Designing a minibinder for a bacterial nucleotidyl transferase domain protein

The target is a bacterial polymerase nucleotidyl transferase domain-containing protein.

Target sequence: MRPPLAQALIDHRDEIARLCHVHDVERLEVFGSAADGRFDPQRSDFDFIATFGPTARAAISDHYFALADELESLLGRKVDLLTNQPIRNPYLRRAVDASRRDLYVRAVAEAS

Starting binder: QIPLDFAYYDPEEVERWERNSGRVEAVIEGMEHRFDPEIQQVVRRMRRLQRLLDMGADLNQIEIVIAALERRLAEILARQ

Folding the sequences together gives this model.
């Protein structure tokens, strides 16, 4: 049974989705305390992993930093934003993989 | 924070990591005391990149982003 996501993520889900759309994000995952039931509203940071699409990757610096800044402004807490890349450190990889969960996945446009 | 363990990287990647970490650190140390909000934004963004480097993030993308921030800083300083 998966613990609930931090309430702030649930409360802001529509705005998070809009930010992902603006920044050509294909997938936004959350991990750490916001994903595993340990979130402390007084102390915890938010941890995300973004998978950017082709338009964002062409101007990655702009989209990466704007998304991180906008998520911090929205959530009122420090945000750590990773890109979706292999994690070679096995302790970090294990910790991240143990809790990482989808928060936003871009809908595939229906051609027919 | 989990320490970076170079046992998981080949020597060329370690050298690239060290160079990129040095580039980021030089900006933070050189500019963090400045009052200019645009400079402080660059410093904050370099601190984000340092965290990515410490986590073992892909060096190719990070190098592009470091270079973009260095250019931004140079533009800001040229106007002062």

All structures here are computer models, and all effects on binding are predicted from them, not measured.

Q: What happens if we change the binder's arginine 44 to valine, in helix 2?

A: The predicted effect is strongly negative. Arg44 only grazes the target's Asp69, yet with valine the binder can no longer be placed reliably. Losing a positive charge near that acid may matter, but so faint a contact hardly explains the result. The starting design remains the incumbent, our best so far.

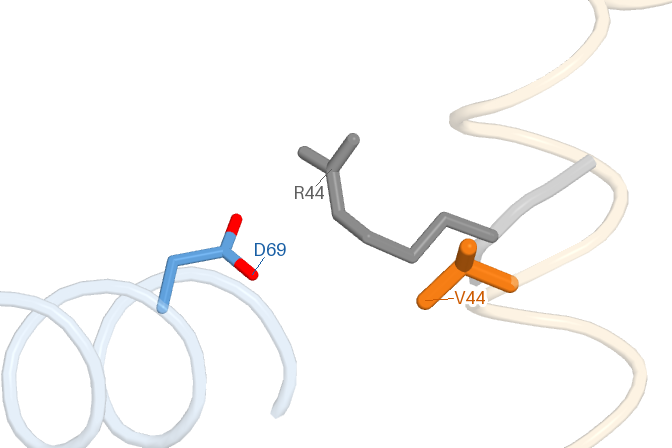
Arginine 44 to valine, with the old side chain in gray, the new one in orange and the target's Asp69 in blue. Dashes in these pictures mark polar contacts in a single prediction; the text goes by what most predictions agree on, which may be fewer bonds.

Q: How about aspartate 58 to proline, in the loop after the binder's helix 2?

A: The modelled interface improves greatly. Asp58 only brushes the target's Gln85, whereas Pro58 rests against Leu82, Gln85 and Ile87 and forms a backbone-to-backbone hydrogen bond with Thr83. The binder's Arg51 also gains a hydrogen bond to the backbone of target Val79. A rigid, nonpolar ring probably suits this partly hydrophobic patch better than a charge does. Pro58 is carried forward.

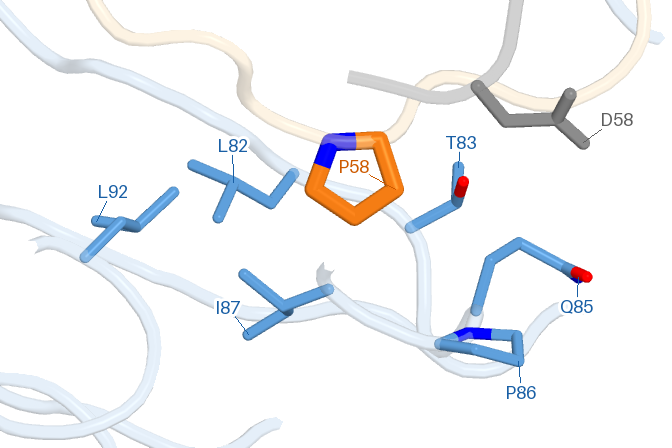
Aspartate 58 to proline, with the old binder laid onto the new pose, near target Leu82, Thr83, Gln85 and Ile87.

Q: What follows from changing methionine 55 to glutamine, in the binder's helix 2?

A: The modelled interface deteriorates sharply. Met55 lies against the target's Leu92, and its backbone hydrogen-bonds to Asn89. Gln55 trades these for a hydrogen bond to target Asp80, while the binder's Pro3 loses its hold on Asn89 and Tyr91. The new polar contact seems a poor exchange for hydrophobic packing, and Met55 stays.

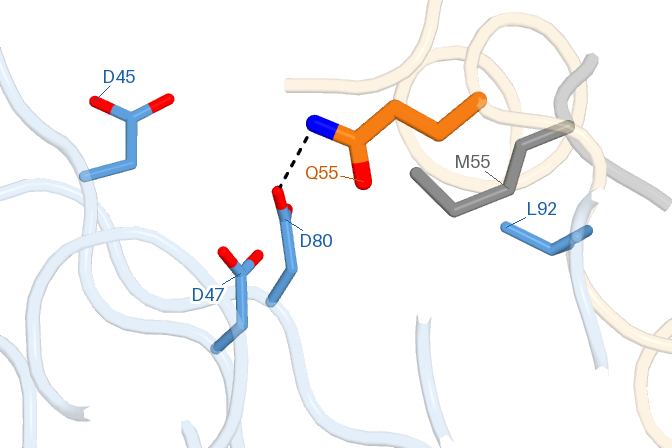
Methionine 55 to glutamine, with target Asp45, Asp47, Asp80 and Leu92.

Q: In the same helix, what does arginine 45 to leucine do?

A: Its predicted effect is strongly negative. Arg45 leans on the target's Phe65 and forms a salt bridge with Asp69, whereas the leucine variant has no dependable bound arrangement. Leucine could in principle sit against an aromatic ring, but it cannot pair with an acid, which may be the trouble. The incumbent stands.

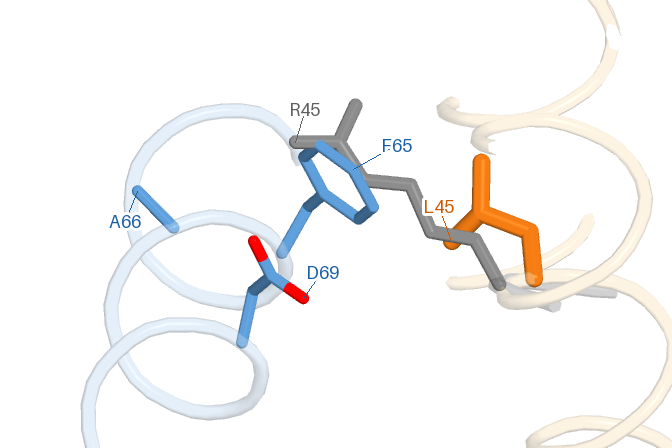
Arginine 45 to leucine, beside target Phe65, Ala66 and Asp69.

Q: And if the replacement is arginine 45 to isoleucine?

A: The modelled interface deteriorates severely, and again the binder's placement is uncertain. Isoleucine branches closer to the backbone than leucine but shares its lack of charge. That points to the missing bridge to target Asp69, or to arginine's longer reach, as the common cause. We keep Arg45.

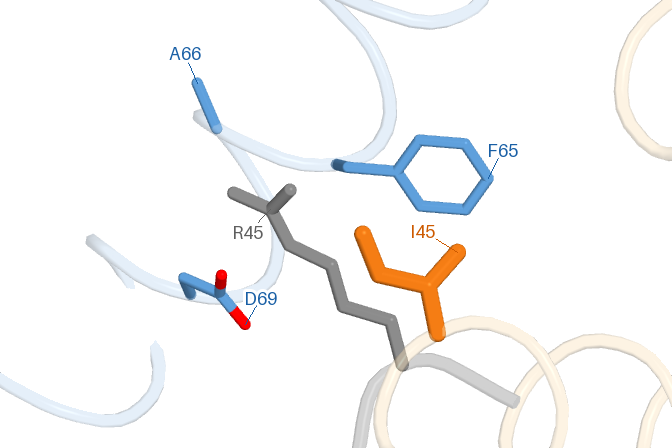
Arginine 45 to isoleucine, beside target Phe65, Ala66 and Asp69.

Q: What do you expect from aspartate 5 to serine, in the binder's N-terminal loop?

A: The predicted effect is positive. Asp5 scarcely reaches the target's Tyr91, while Ser5 sits against that ring and hydrogen-bonds to Asn89. A small, neutral hydroxyl plausibly fits here more easily than a carboxylate. The binder's Ile2 and Pro3 give up contacts nearby, but its Gln61 and Val65 pick up target Thr83 and Tyr64, respectively. Ser5 joins the incumbent.

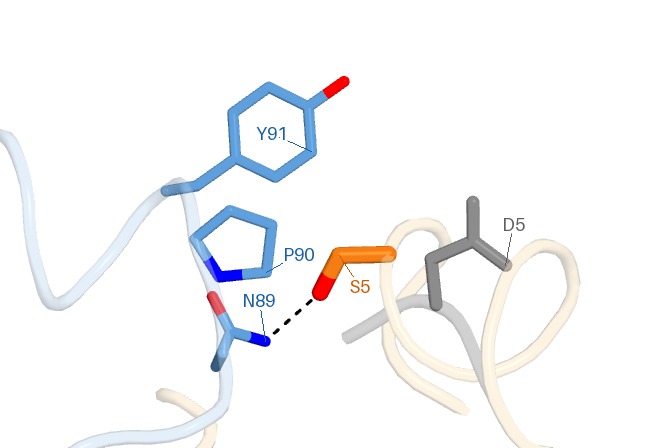
Aspartate 5 to serine, with target Asn89, Pro90 and Tyr91.

Q: Back in helix 2, how does leucine 52 to methionine fare?

A: The modelled interface deteriorates markedly. Leu52 nestles against the target's strand residues Asp80 and Leu81, but Met52 meets Leu82 instead, and the binder's Arg51 loses its salt bridge to target Glu72. Both side chains are hydrophobic, so leucine's compact, branched shape is the likely difference. Leu52 is retained.

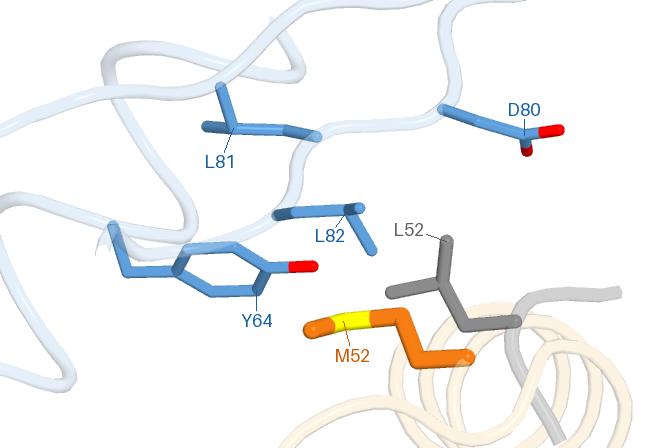
Leucine 52 to methionine, among target Tyr64, Asp80, Leu81 and Leu82.

Q: Suppose this step changes the binder's methionine 55 to tyrosine?

A: The predicted effect is large and negative. In the incumbent, Met55 touches the target's Asp80 and Leu92. Tyr55 contacts Phe31 and Leu82 instead, the binder shifts, and its Arg51 parts from target Glu72. As glutamine also gave up Leu92, the site appears to prefer a flexible, nonpolar chain that reaches it. Methionine stays.

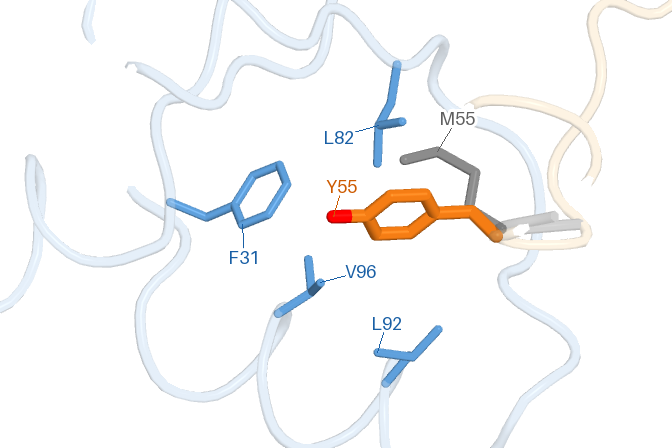
Methionine 55 to tyrosine, with the old binder laid onto the new pose, near target Phe31, Leu82, Leu92 and Val96.

Q: What about glutamate 13 to tyrosine, in the binder's helix 1?

A: The predicted effect is about neutral. Glu13 lies along the target's Arg88 and forms a salt bridge with it, while Tyr13 finds no lasting partner. This bridge apparently adds little, perhaps because water competes for both charges. The incumbent is unchanged.

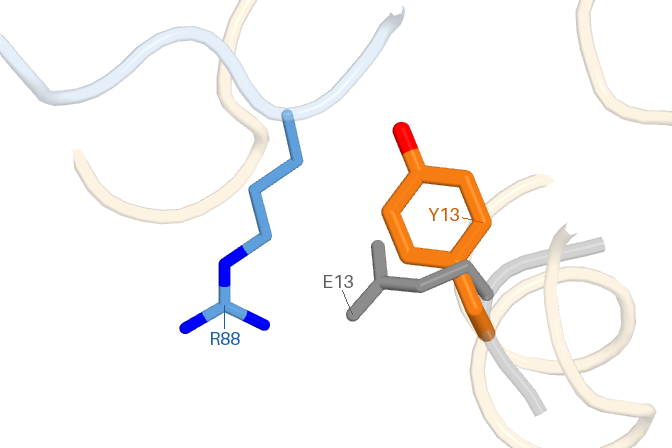
Glutamate 13 to tyrosine, with target Arg88.

Q: What comes of arginine 51 to lysine, in helix 2?

A: The modelled interface deteriorates greatly. Arg51 bridges to the target's Glu72 and Asp80, hydrogen-bonds to the Val79 backbone and lies against Lys78 despite their like charges. Lys51 keeps only Asp80, and packing elsewhere rearranges, with the binder's Pro58 leaving target Ile87. Charge alone seems insufficient: arginine's broad guanidinium group can engage more partners than lysine's amine. Arg51 remains.

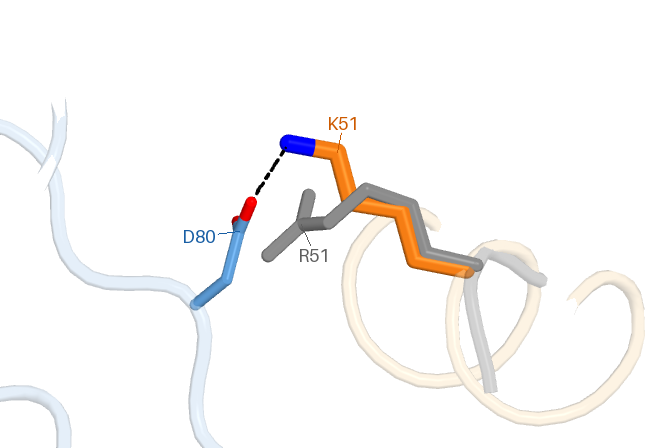
Arginine 51 to lysine, with the old binder laid onto the new pose, beside target Asp80.

Q: Moving to the binder's helix 3, what does valine 65 to leucine bring?

A: The modelled interface improves. Leu65 touches the same target residues as valine, namely Ser61, Tyr64 and Phe65, and the binder's Tyr9 gains contact with target Asn89. The longer side chain may fill the space beside the aromatic rings more snugly, though the unchanged partners leave that open. Leu65 enters the incumbent.

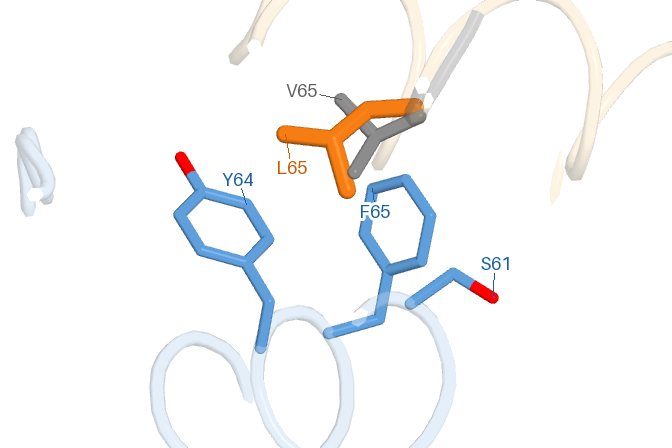
Valine 65 to leucine, with target Ser61, Tyr64 and Phe65.

Q: One turn along that helix, what happens with leucine 69 to alanine?

A: The modelled interface holds about level. Ala69 still contacts the target's Phe65, and the binder's Arg48 gains a hydrogen bond to the backbone of target Val79. Bulk seems dispensable here, possibly because other binder residues also cover Phe65. With no clear gain, Leu69 stays.

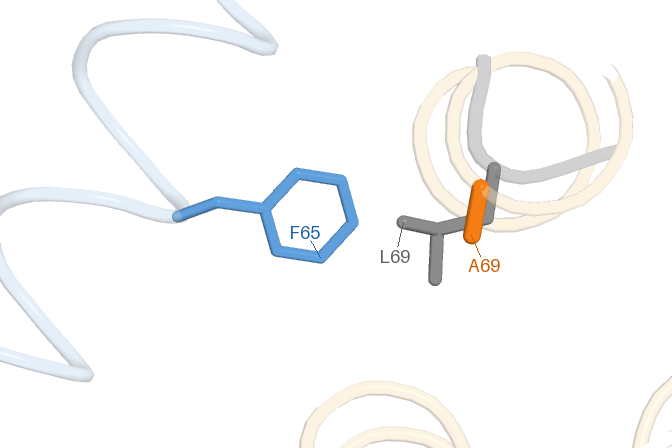
Leucine 69 to alanine, beside target Phe65.

Q: How does glutamine 61 to serine, also in helix 3, turn out?

A: The predicted effect is roughly neutral. Gln61 rests against the target's Thr83, and Ser61 hydrogen-bonds to that same residue. One modest contact appears to stand in for the other, and the replacement is not taken up.

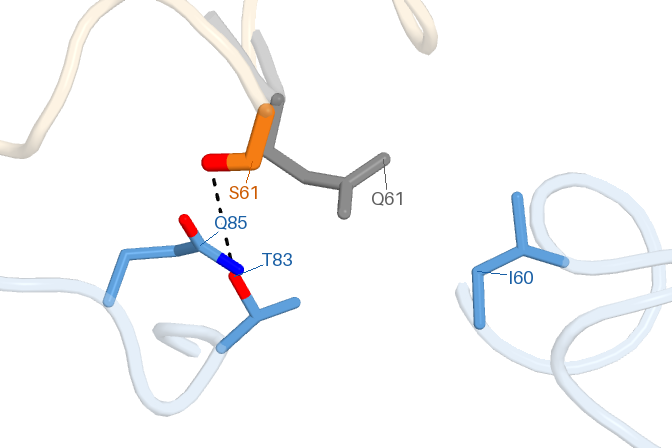
Glutamine 61 to serine, with target Ile60, Thr83 and Gln85.

Q: In the binder's N-terminal loop, what does tyrosine 8 to asparagine do?

A: It leaves the modelled interface about as good as before. Tyr8 lies on the target's Pro90, whereas Asn8 makes no consistent contact. Aromatic rings often stack well on proline, but this pairing seems to contribute little. The incumbent keeps Tyr8.

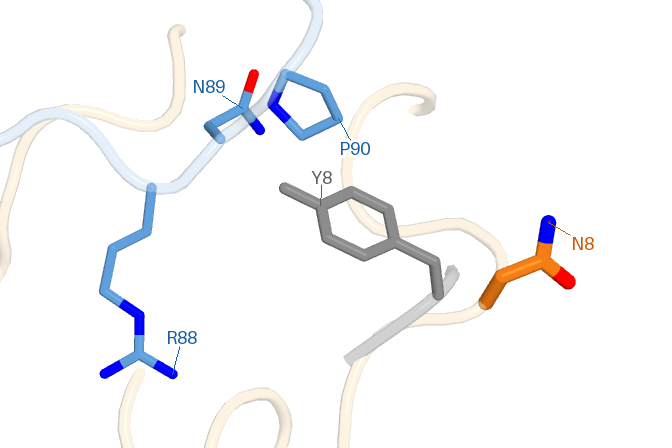
Tyrosine 8 to asparagine, near target Arg88, Asn89 and Pro90.

Q: What if the step is tyrosine 8 to phenylalanine?

A: The predicted effect is again neutral. Lacking the hydroxyl, the ring no longer settles on target Pro90. The binder's Ser5 also loses its hydrogen bond to target Asn89, and Tyr9 its packing there. The contacts do not explain why these losses cost so little. Tyr8 remains.

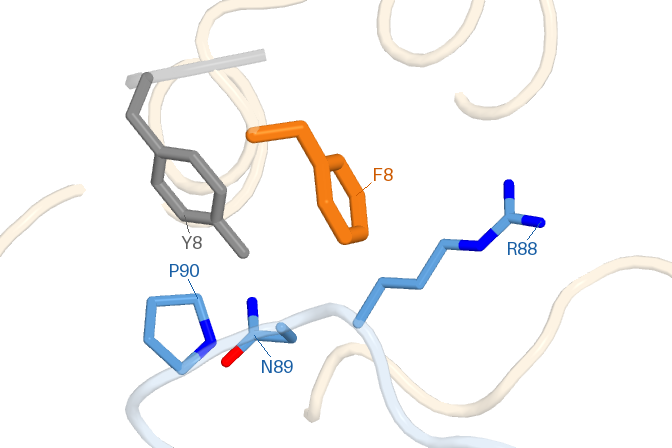
Tyrosine 8 to phenylalanine, near target Arg88, Asn89 and Pro90.

Q: And tyrosine 8 to tryptophan?

A: The modelled interface neither improves nor deteriorates appreciably. The larger ring spreads beyond target Pro90 to Arg88 and Asn89, while the binder's Tyr9 stops packing against Asn89. Since broader and narrower contact give similar outcomes, position 8 looks tolerant. The incumbent stands.

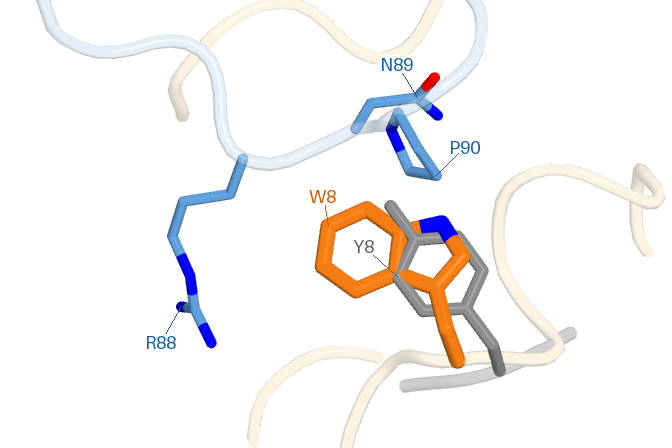
Tyrosine 8 to tryptophan, near target Arg88, Asn89 and Pro90.

Q: In the same loop, what results from phenylalanine 6 to tyrosine?

A: The predicted effect is essentially neutral. Either ring merely skims the target's Asn89, so the added hydroxyl seems to find nothing useful to do. Phe6 stays.

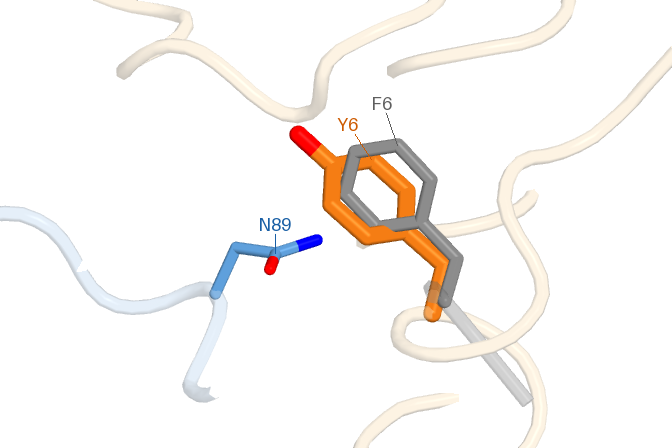
Phenylalanine 6 to tyrosine, beside target Asn89.

The best design overall combines aspartate 58 to proline, aspartate 5 to serine and valine 65 to leucine. Its modelled interface improves greatly on that of the starting design and is predicted with confidence.

Final binder: QIPLSFAYYDPEEVERWERNSGRVEAVIEGMEHRFDPEIQQVVRRMRRLQRLLDMGAPLNQIEILIAALERRLAEILARQ

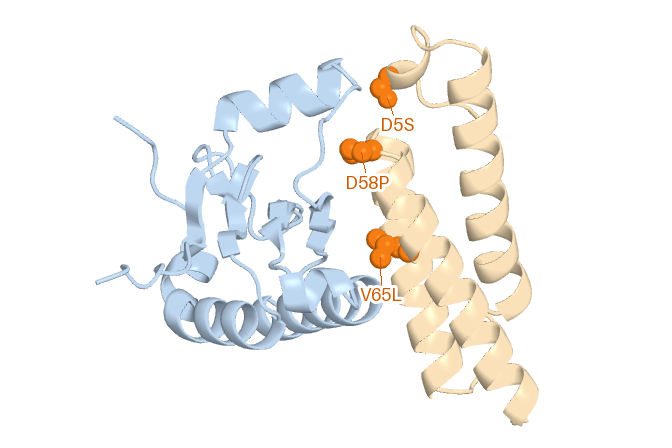
The whole final complex, with the target pale blue, the binder pale orange and the side chains that differ from the start as orange spheres.

What, then, does this target want from a binder? The predictions favor an arginine-rich helix 2 facing the target's acidic Asp69, Glu72 and Asp80. The binder's Arg45 and Arg51 appear central, and Arg44 matters despite its slight contact. Arg48 also bridges to target Asp69 and Glu72, though no step tests it.

Around those charges, the predictions favor well-fitted nonpolar side chains: binder Leu52 against target Asp80 and Leu81, Met55 against Leu92, Pro58 beside Gln85 and Ile87, and Leu65 on Tyr64 and Phe65. At binder position 5 they prefer a small, neutral hydrogen-bonding residue next to target Asn89 and Tyr91. Binder positions 6, 8, 13, 61 and 69 tolerate the replacements tried.

For predicted binding, the choices to avoid are aspartate at binder positions 5 and 58, branched hydrophobic residues at 44 and 45, and a polar amide or bulky ring at 55. Even conservative replacements, such as lysine at 51 or methionine at 52, are strongly disfavored, which suggests that shape matters here alongside charge and hydrophobicity.